The target is a bacterial peptidyl-prolyl cis-trans isomerase: MTIAENTIAENKVVTLHYKLTDNEGAVIDQSDDGSFLYLHGAQNIIPGLENALTGKTNGDELSVSVSPEEGYGEHDDSRVASVPRDRFPADGEIEPGMQFRAQSPEGEMDVVTVTEVSDATVTVDSNHPLAGVQLNFEVKIVDIRDATAEELEHGHAHGPEGHHHH

The starting binder is a nanobody, numbered sequentially along its chain: QVQLQESGGGLVQAGGSLRLSCAASGNILRGNVVGWYRQAPGKEREFVASIDFLGNTEYADSVKGRFTISRDNAKNTVYLQMNSLKPEDTAVYYCAVEMRRSLLMLRLYPYWGQGTQVTVSS

The two are predicted to dock like this:
């Protein structure tokens, strides 16, 4: 008789430790305190990483390399724009790194990041922050649990504190 | 840890007004899309209004012309002015900020406040 292990599949909430580096070995991001969770099968993370994690169990460790094309996309210079400063609130401070949603000329809502601010213009960028970057993941699977009905309804995992009121 | 706190709810007669406030630690309201949502008992949470840092607003059809969302960047606060309240507006009202929880995430996901009860009586 074989006892099935709890494995990563659709509708599981997965807790990861990860270290993400570029091809130069520079650490782009990491999490090793149990604070990163995602809902498998809900497009929370890029397909290449999600597919590599499918079927893994607690304690598994793996390395995954993802090209920009298979990751967050190539950097698209047409997604960078200069916007007149007077389109922004006069009293509001505007700093690089601020994000907002804006409607594209085609009518889609995009996330836009401020990258540069001058007296006359604000430079904004709708690329994902990791667009154009070769991604090298070192991953450890820390926990796998069933998603709650609420998590499935909202399409994302709820954090470790679990204080979400719905 | 980001914390959002709603205030200003309460009991009000139909036709009355309330002003809800959403405050946060840090500057997360200023640079992000902020929304108000509501949830009546036994119903799914529904969108009410949103404002981006440019001042662009969006409203659910059921509240257009009655509710106004606004932002005070100096106080790091977003408001929902609710006028001409109806019993159907009775719900817990939540403030939310859509943020990227981790650079790894493909999308922004909401950070929710704890909610404030609005009860509109006949």
């Amino acid at each position: 008789m074989t006892i099935a292990e709890n494995t990563i599949a659709e509708n599981k909430v997965v807790t990861l430790h990860y270290k993400l580096t570029d091809n130069e070995g520079a650490v782009i991001d990491q999490s090793d305190d149990g604070s990163f969770l995602y809902l498998h099968g809900a497009q929370n993370i890029i397909p290449g990483l999600e597919n590599a994690l499918t079927g893994k169990t607690n304690g598994d460790e793996l390395s995954v390399s993802v090209s920009p094309e298979e990751g967050y996309g190539e950097h698209d210079d047409s997604r960078v724009a200069s916007v007149p400063r007077d389109r922004f609130p006069a009293d509001g401070e505007i700093e690089p790194g601020m994000q907002f949603r804006a409607q594209s000329p085609e009518g889609e809502m995009d996330v836009v990041t401020v990258t540069e601010v001058s007296d006359a213009t604000v430079t904004v960028d709708s690329n994902h922050p990791l667009a154009g970057v070769q991604l090298n993941f070192e991953v450890k699977i820390v926990d796998i649990r069933d998603a709650t009905a609420e998590e499935l309804e909202h399409g994302h995992a709820h954090g470790p504190e679990g204080h979400h009121h719905h | 840890q980001v914390q959002l706190q709603e205030s200003g709810g309460g009991l009000v007669q139909a036709g009355g007004s309330l002003r809800l406030s959403c405050a946060a630690s840090g500057n997360i309201l200023r640079g992000n899309v902020v929304g108000w949502y509501r949830q009546a008992p036994g119903k799914e949470r529904e969108f009410v209004a949103s404002i981006d840092f440019l001042g662009n607003t969006e409203y659910a059809d059921s509240v257009k012309g009655r509710f106004t969302i606004s932002r005070d960047n100096a106080k790091n606060t977003v408001y929902l002015q609710m006028n001409s309240l109806k019993p159907e507006d009775t719900a817990v009202y939540y403030c939310a900020v859509e943020m990227r929880r981790s650079l790894l995430m493909l999308r922004l996901y909401p950070y929710w406040g704890q909610g404030t009860q609005v009860t509109v009586s006949s």

Every structure and binding effect described here is a computational prediction, with no experimental measurement behind it.

Does changing the binder's Asp52 to Thr and Phe53 to Ser in CDR2, with Leu104 to Ala in CDR3, favour binding or disfavour it?

Prediction: It disfavours it. Neither design settles reliably on the target, so contacts cannot explain the difference. The starting sequence remains the template, the best design so far.

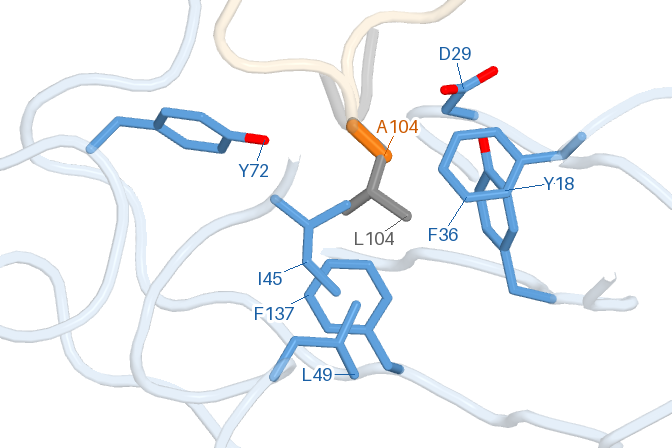
Leu104 to Ala, with the old side chain gray, the new one orange and target residues, including Tyr18, Phe36 and Phe137, blue. The close-ups each come from a single predicted structure, whose polar contacts are dashed; the text goes by what most predictions agree on, which may be fewer bonds.

Does Leu106 to Met in CDR3 improve binding to the target?

Prediction: Yes. The binder now takes up a defined position, with Met106 against the target's Asn44, Ile45, Ile46 and Tyr72, and a backbone-to-backbone hydrogen bond to Asn44. This largely hydrophobic patch may suit methionine's shape better than leucine's. The mutant becomes the template.

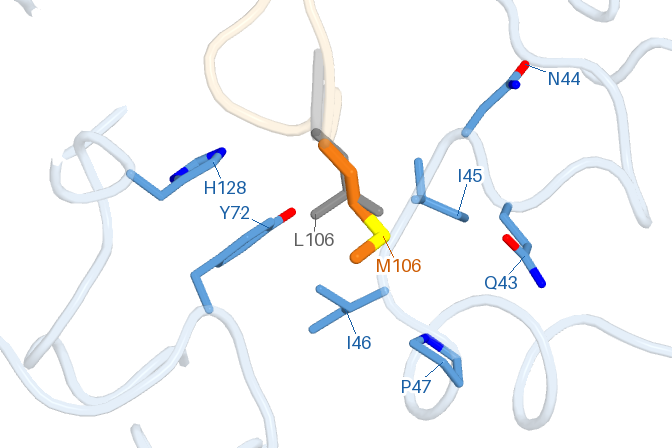
Leu106 to Met beside target Asn44, Ile45, Ile46 and Tyr72.

Is binding lost with Met105 to Ser in CDR3?

Prediction: Yes, binding declines. Met105 lies against the target's Phe36, Tyr38 and Asn44, its backbone hydrogen-bonded to His128. With serine, no dependable complex emerges, probably because it is too small to cover those aromatic rings. Met105 stays.

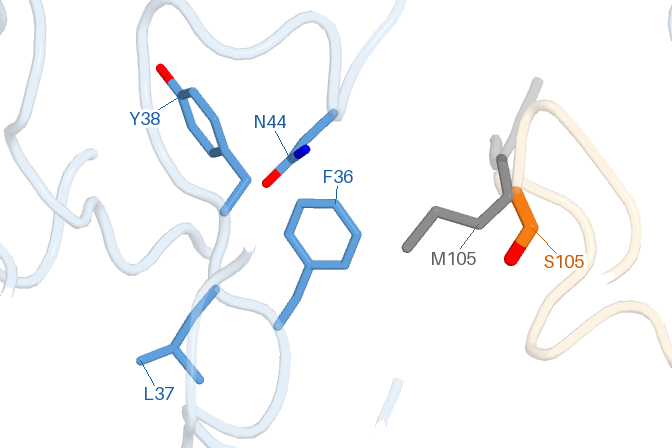
Met105 to Ser near target Phe36, Tyr38 and Asn44.

Where does a mutant with Leu103 to Glu and Leu108 to Gly, both in CDR3, stand relative to the template?

Prediction: Far behind, with no clear docking position. Leu103 rests on the target's Asp29, Pro129 and Leu130, and Leu108 on Val111. Glutamate may be repelled by Asp29, and glycine has no side chain to pack, so either could be responsible. Neither is kept.

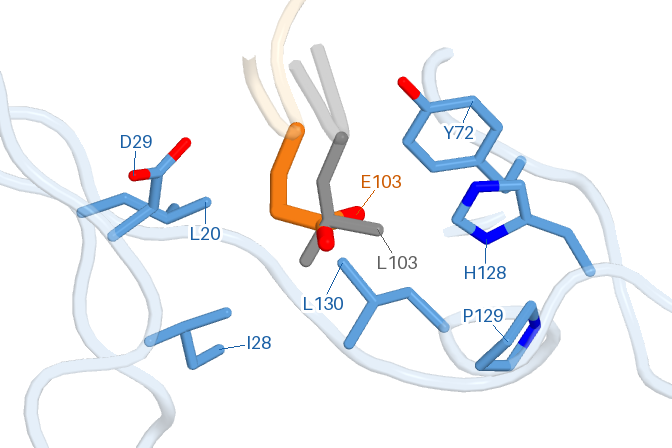
Leu103 to Glu near target Asp29, Pro129 and Leu130.

Do Ser102 to Phe, Tyr109 to Arg and Tyr111 to Trp, all in CDR3, favour binding or disfavour it?

Prediction: They disfavour it, and are dropped. In the template, Ser102 hydrogen-bonds to the target's Tyr18 and touches Phe36, Tyr109 hydrogen-bonds to Asn44 and leans on His156, and Tyr111 meets Glu161 and Gly162. The mutant's placement is uncertain, perhaps through crowding or lost hydrogen bonds.

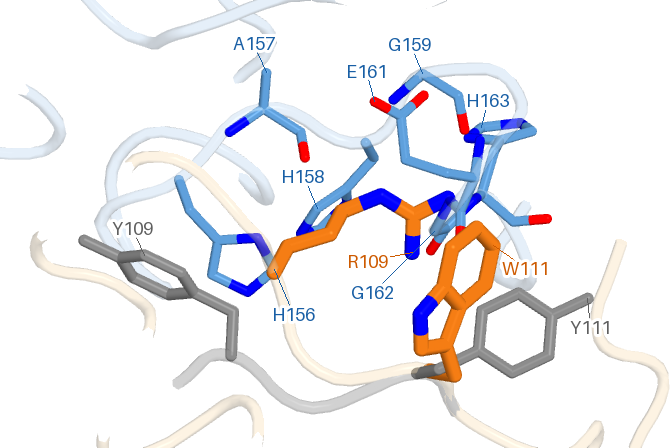
Tyr109 to Arg and Tyr111 to Trp, overlaid on the template's pose near target His156, Glu161 and Gly162.

Do Asn32 to Arg in CDR1 and Arg100 to His in CDR3 improve binding?

Prediction: No, they make it worse. The binder's Asn32 only grazes target Gln99, while its Arg100 lies against target Pro129. These modest contacts do not explain why the mutant fails to settle. The template stands.

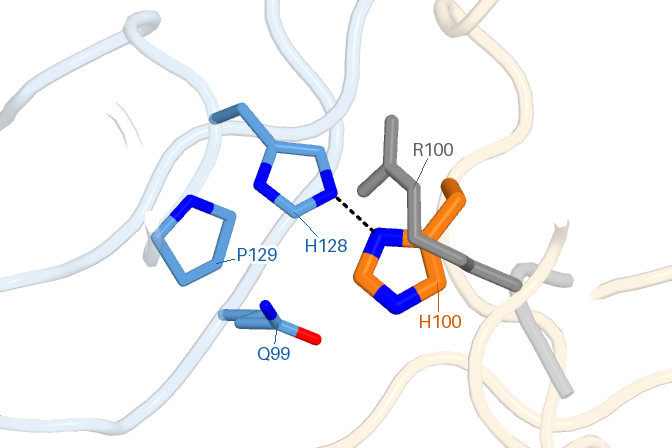
Arg100 to His near target His128 and Pro129.

Is binding lost with Phe53 to Ile and Asn56 to Lys in CDR2, plus Leu104 to Phe in CDR3?

Prediction: Yes, it declines sharply, leaving no well-defined complex. Phe53 meets the target's Phe88 and Phe100, and Asn56 brushes target Arg101, which could repel a lysine. Leu104 nestles among target Tyr18, Phe36 and Phe137, its backbone hydrogen-bonded to Tyr72, and a rigid ring may not fit there. All three are discarded.

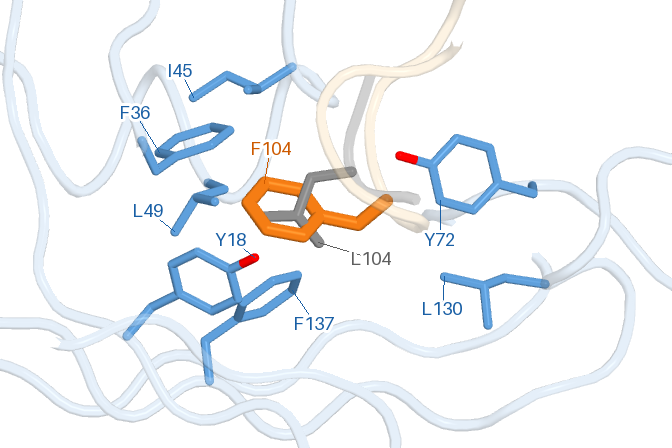
Leu104 to Phe among target Tyr18, Phe36, Tyr72 and Phe137.

How does a mutant with Gly31 to Asn in CDR1, and Glu98 to Phe and Leu108 to Phe in CDR3, compare with the template?

Prediction: About level. Asn31 keeps glycine's backbone hydrogen bond to target Gln99. Phe98 gives up a salt bridge to target Arg101 and just skims Gln99, while Phe108 adds Gln99 to the existing Val111 contact. The binder's Met105 also leaves target Tyr38. Gains and losses may cancel, and the template is unchanged.

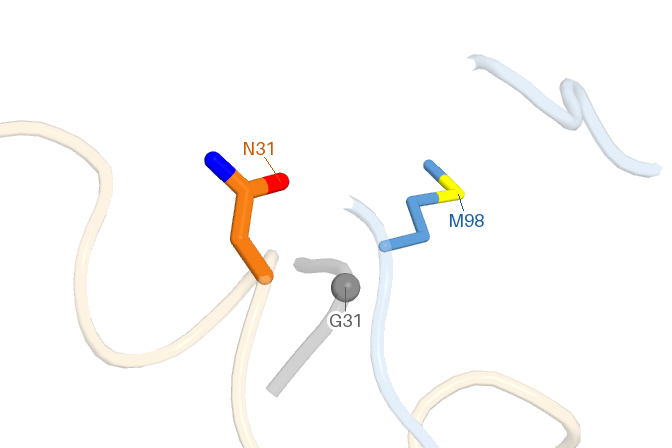
Gly31 to Asn beside target Met98.

Do Glu98 to Gly and Leu104 to Phe in CDR3 favour binding or disfavour it?

Prediction: They strongly disfavour it, and neither is kept. Glycine cannot bridge to target Arg101, phenylalanine enlarges the side chain in the aromatic pocket, and the docking becomes unreliable. The previous mutant tolerates losing that bridge, so suspicion falls on Phe104, although glycine could also loosen the loop.

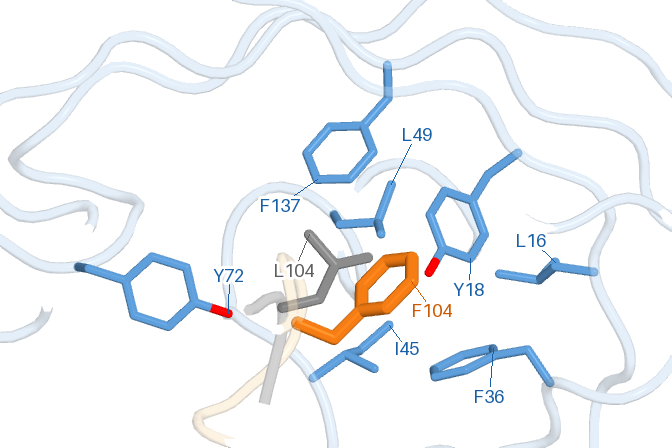
Leu104 to Phe surrounded by target Tyr18, Phe36, Ile45 and Phe137.

Do Arg101 to Lys and Tyr109 to Leu in CDR3 improve binding?

Prediction: No, binding worsens and the binder's position becomes unclear. Its Arg101 has no lasting target contact in the template, so the likelier cause is that leucine cannot replace Tyr109's hydrogen bond to target Asn44 or its ring against His156. Both changes are dropped.

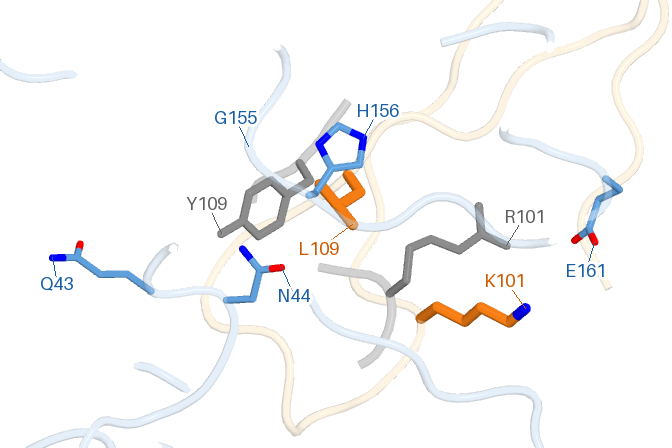
Tyr109 to Leu and Arg101 to Lys near target Asn44, His156 and Glu161.

Is binding lost with Tyr109 to Lys alone?

Prediction: Yes, it declines, again without a settled complex. Lysine can donate hydrogen bonds, but apparently cannot stand in for a flat ring and hydroxyl serving target His156 and Asn44 together. That fits the arginine and leucine mutants too. Tyr109 stays.

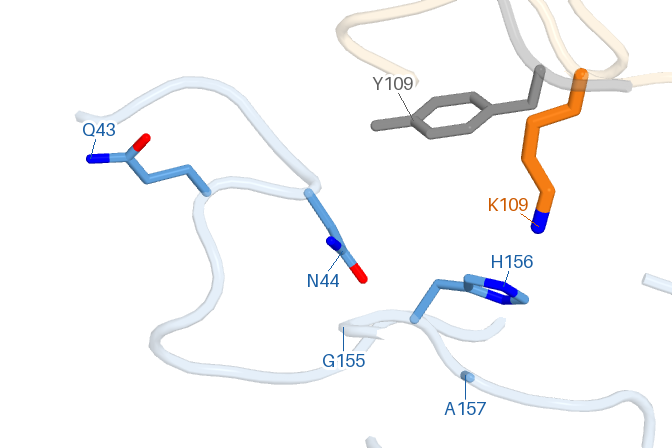
Tyr109 to Lys near target Asn44 and His156.

Where do Leu54 to Val in CDR2, with Met105 to Tyr and Met106 to Ile in CDR3, leave the binder relative to the template?

Prediction: Ahead. Val54 keeps the target's Phe88 and Phe100 and adds Pro89. Tyr105 retains methionine's contacts and gains a hydrogen bond to the backbone of target Leu37. Ile106 preserves methionine's contacts too, though the binder's Ser102 loses its bond to target Tyr18. Tyrosine's ring and hydroxyl plausibly help, but no change is isolated. All three enter the template.

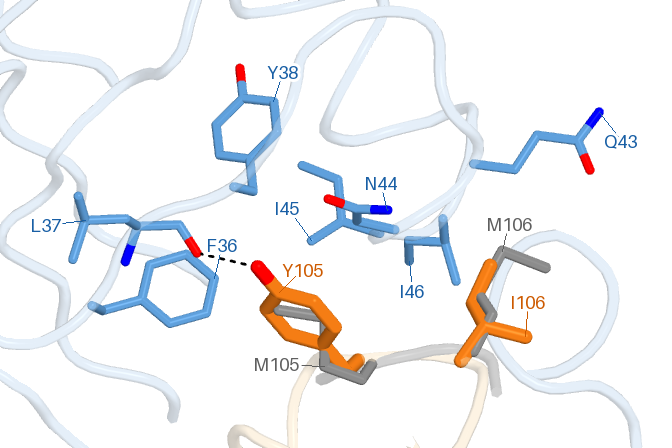
Met105 to Tyr and Met106 to Ile beside target Phe36, Leu37, Tyr38, Asn44 and Ile46.

Do Gly31 to Arg in CDR1 and Arg107 to Tyr in CDR3 favour binding or disfavour it?

Prediction: They strongly favour it. Arg31 keeps the backbone bond to target Gln99 and adds a salt bridge to Glu95, a hydrogen bond to Pro96's backbone and packing against Gly97 and Met98. Tyr107 lightly touches target Gln43, where arginine had no stable partner. The binder's Val33 gains target Phe100 and its Phe53 gains Gln99 and Val114, while Val54 loses Pro89. Arg31's reach and charge look like the main cause, though it is not tested alone. Both join the template.

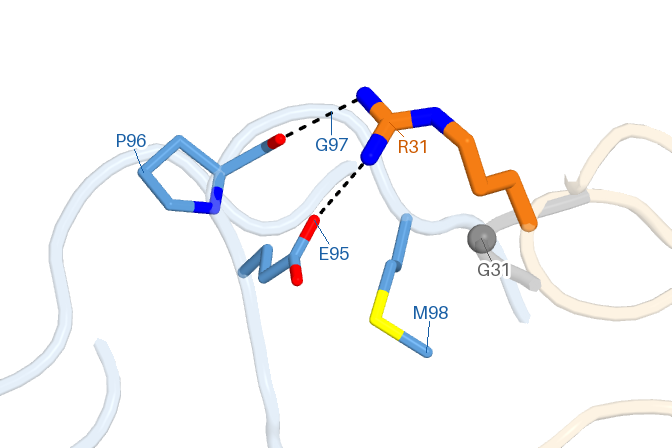
Gly31 to Arg beside target Glu95, Pro96, Gly97 and Met98.

Do Arg30 to Ile in CDR1, Phe53 to Gln in CDR2 and Tyr109 to Asn in CDR3 improve binding?

Prediction: No, they make it much worse, and no reliable arrangement remains. Arg30 hydrogen-bonds to target Glu93's backbone and lies on Met98. Phe53 sits among target Phe88, Ile94, Met98, Gln99, Phe100 and Val114, a greasy site that probably suits glutamine poorly. Tyr109's ring is lost again as well. None is kept.

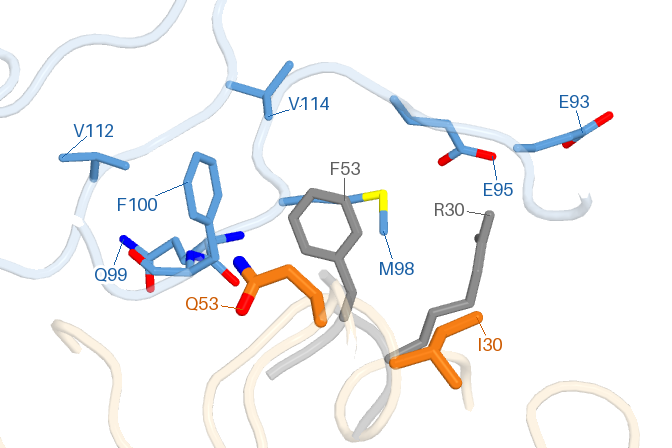
Phe53 to Gln and Arg30 to Ile, overlaid on the template's pose near target Glu93, Met98, Phe100 and Val114.

Is binding lost with Asp52 to Tyr in CDR2?

Prediction: Yes, it falls steeply, although the binder stays docked. Asp52 touches target Phe100 and hydrogen-bonds to target Arg101's backbone, whereas tyrosine only packs against both. The binder's Arg30, Phe53 and Val54 lose target Glu93, Val114 and Phe100, respectively. New links from its Val54, Glu98 and Arg101 to target Pro89, Arg101 and Ala157, respectively, apparently do not compensate. The bulky ring probably displaces neighbouring residues. Asp52 stays.

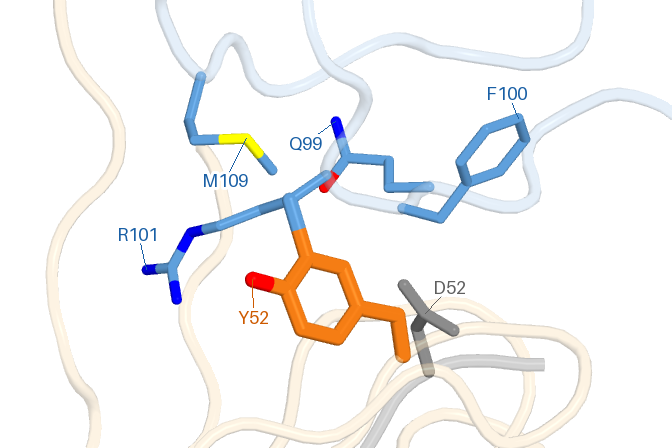
Asp52 to Tyr beside target Phe100 and Arg101.

The best design, predicted to bind far better than the start, carries Arg31, Val54, Tyr105, Ile106 and Tyr107: QVQLQESGGGLVQAGGSLRLSCAASGNILRRNVVGWYRQAPGKEREFVASIDFVGNTEYADSVKGRFTISRDNAKNTVYLQMNSLKPEDTAVYYCAVEMRRSLLYIYLYPYWGQGTQVTVSS

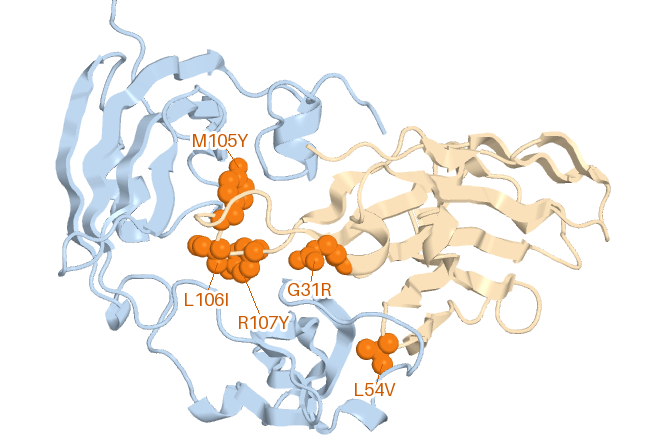
The final complex, with the target pale blue, the binder pale orange and side chains that differ from the start as orange spheres.

For this target, the predictions favour a binder that grips two regions. In CDR3, they favour leucines at 103 and 104, facing target Pro129 and Leu130 and the Tyr18, Phe36 and Phe137 pocket. Position 105 suits a large residue such as tyrosine against target Phe36 and Tyr38, 106 suits isoleucine or methionine against Ile45 and Ile46, and 109 suits tyrosine between Asn44 and His156.

In CDR1 and CDR2, they favour arginines at 30 and 31 reaching target Glu93 and Glu95, a small hydrogen-bonding aspartate at 52, and hydrophobic Phe53 and Val54 against target Phe88 and Phe100.

Single changes argue against tyrosine at binder position 52, serine at 105 and lysine at 109. Combined changes suggest, less firmly, avoiding a negative charge at 103, phenylalanine at 104 and a polar residue at 53.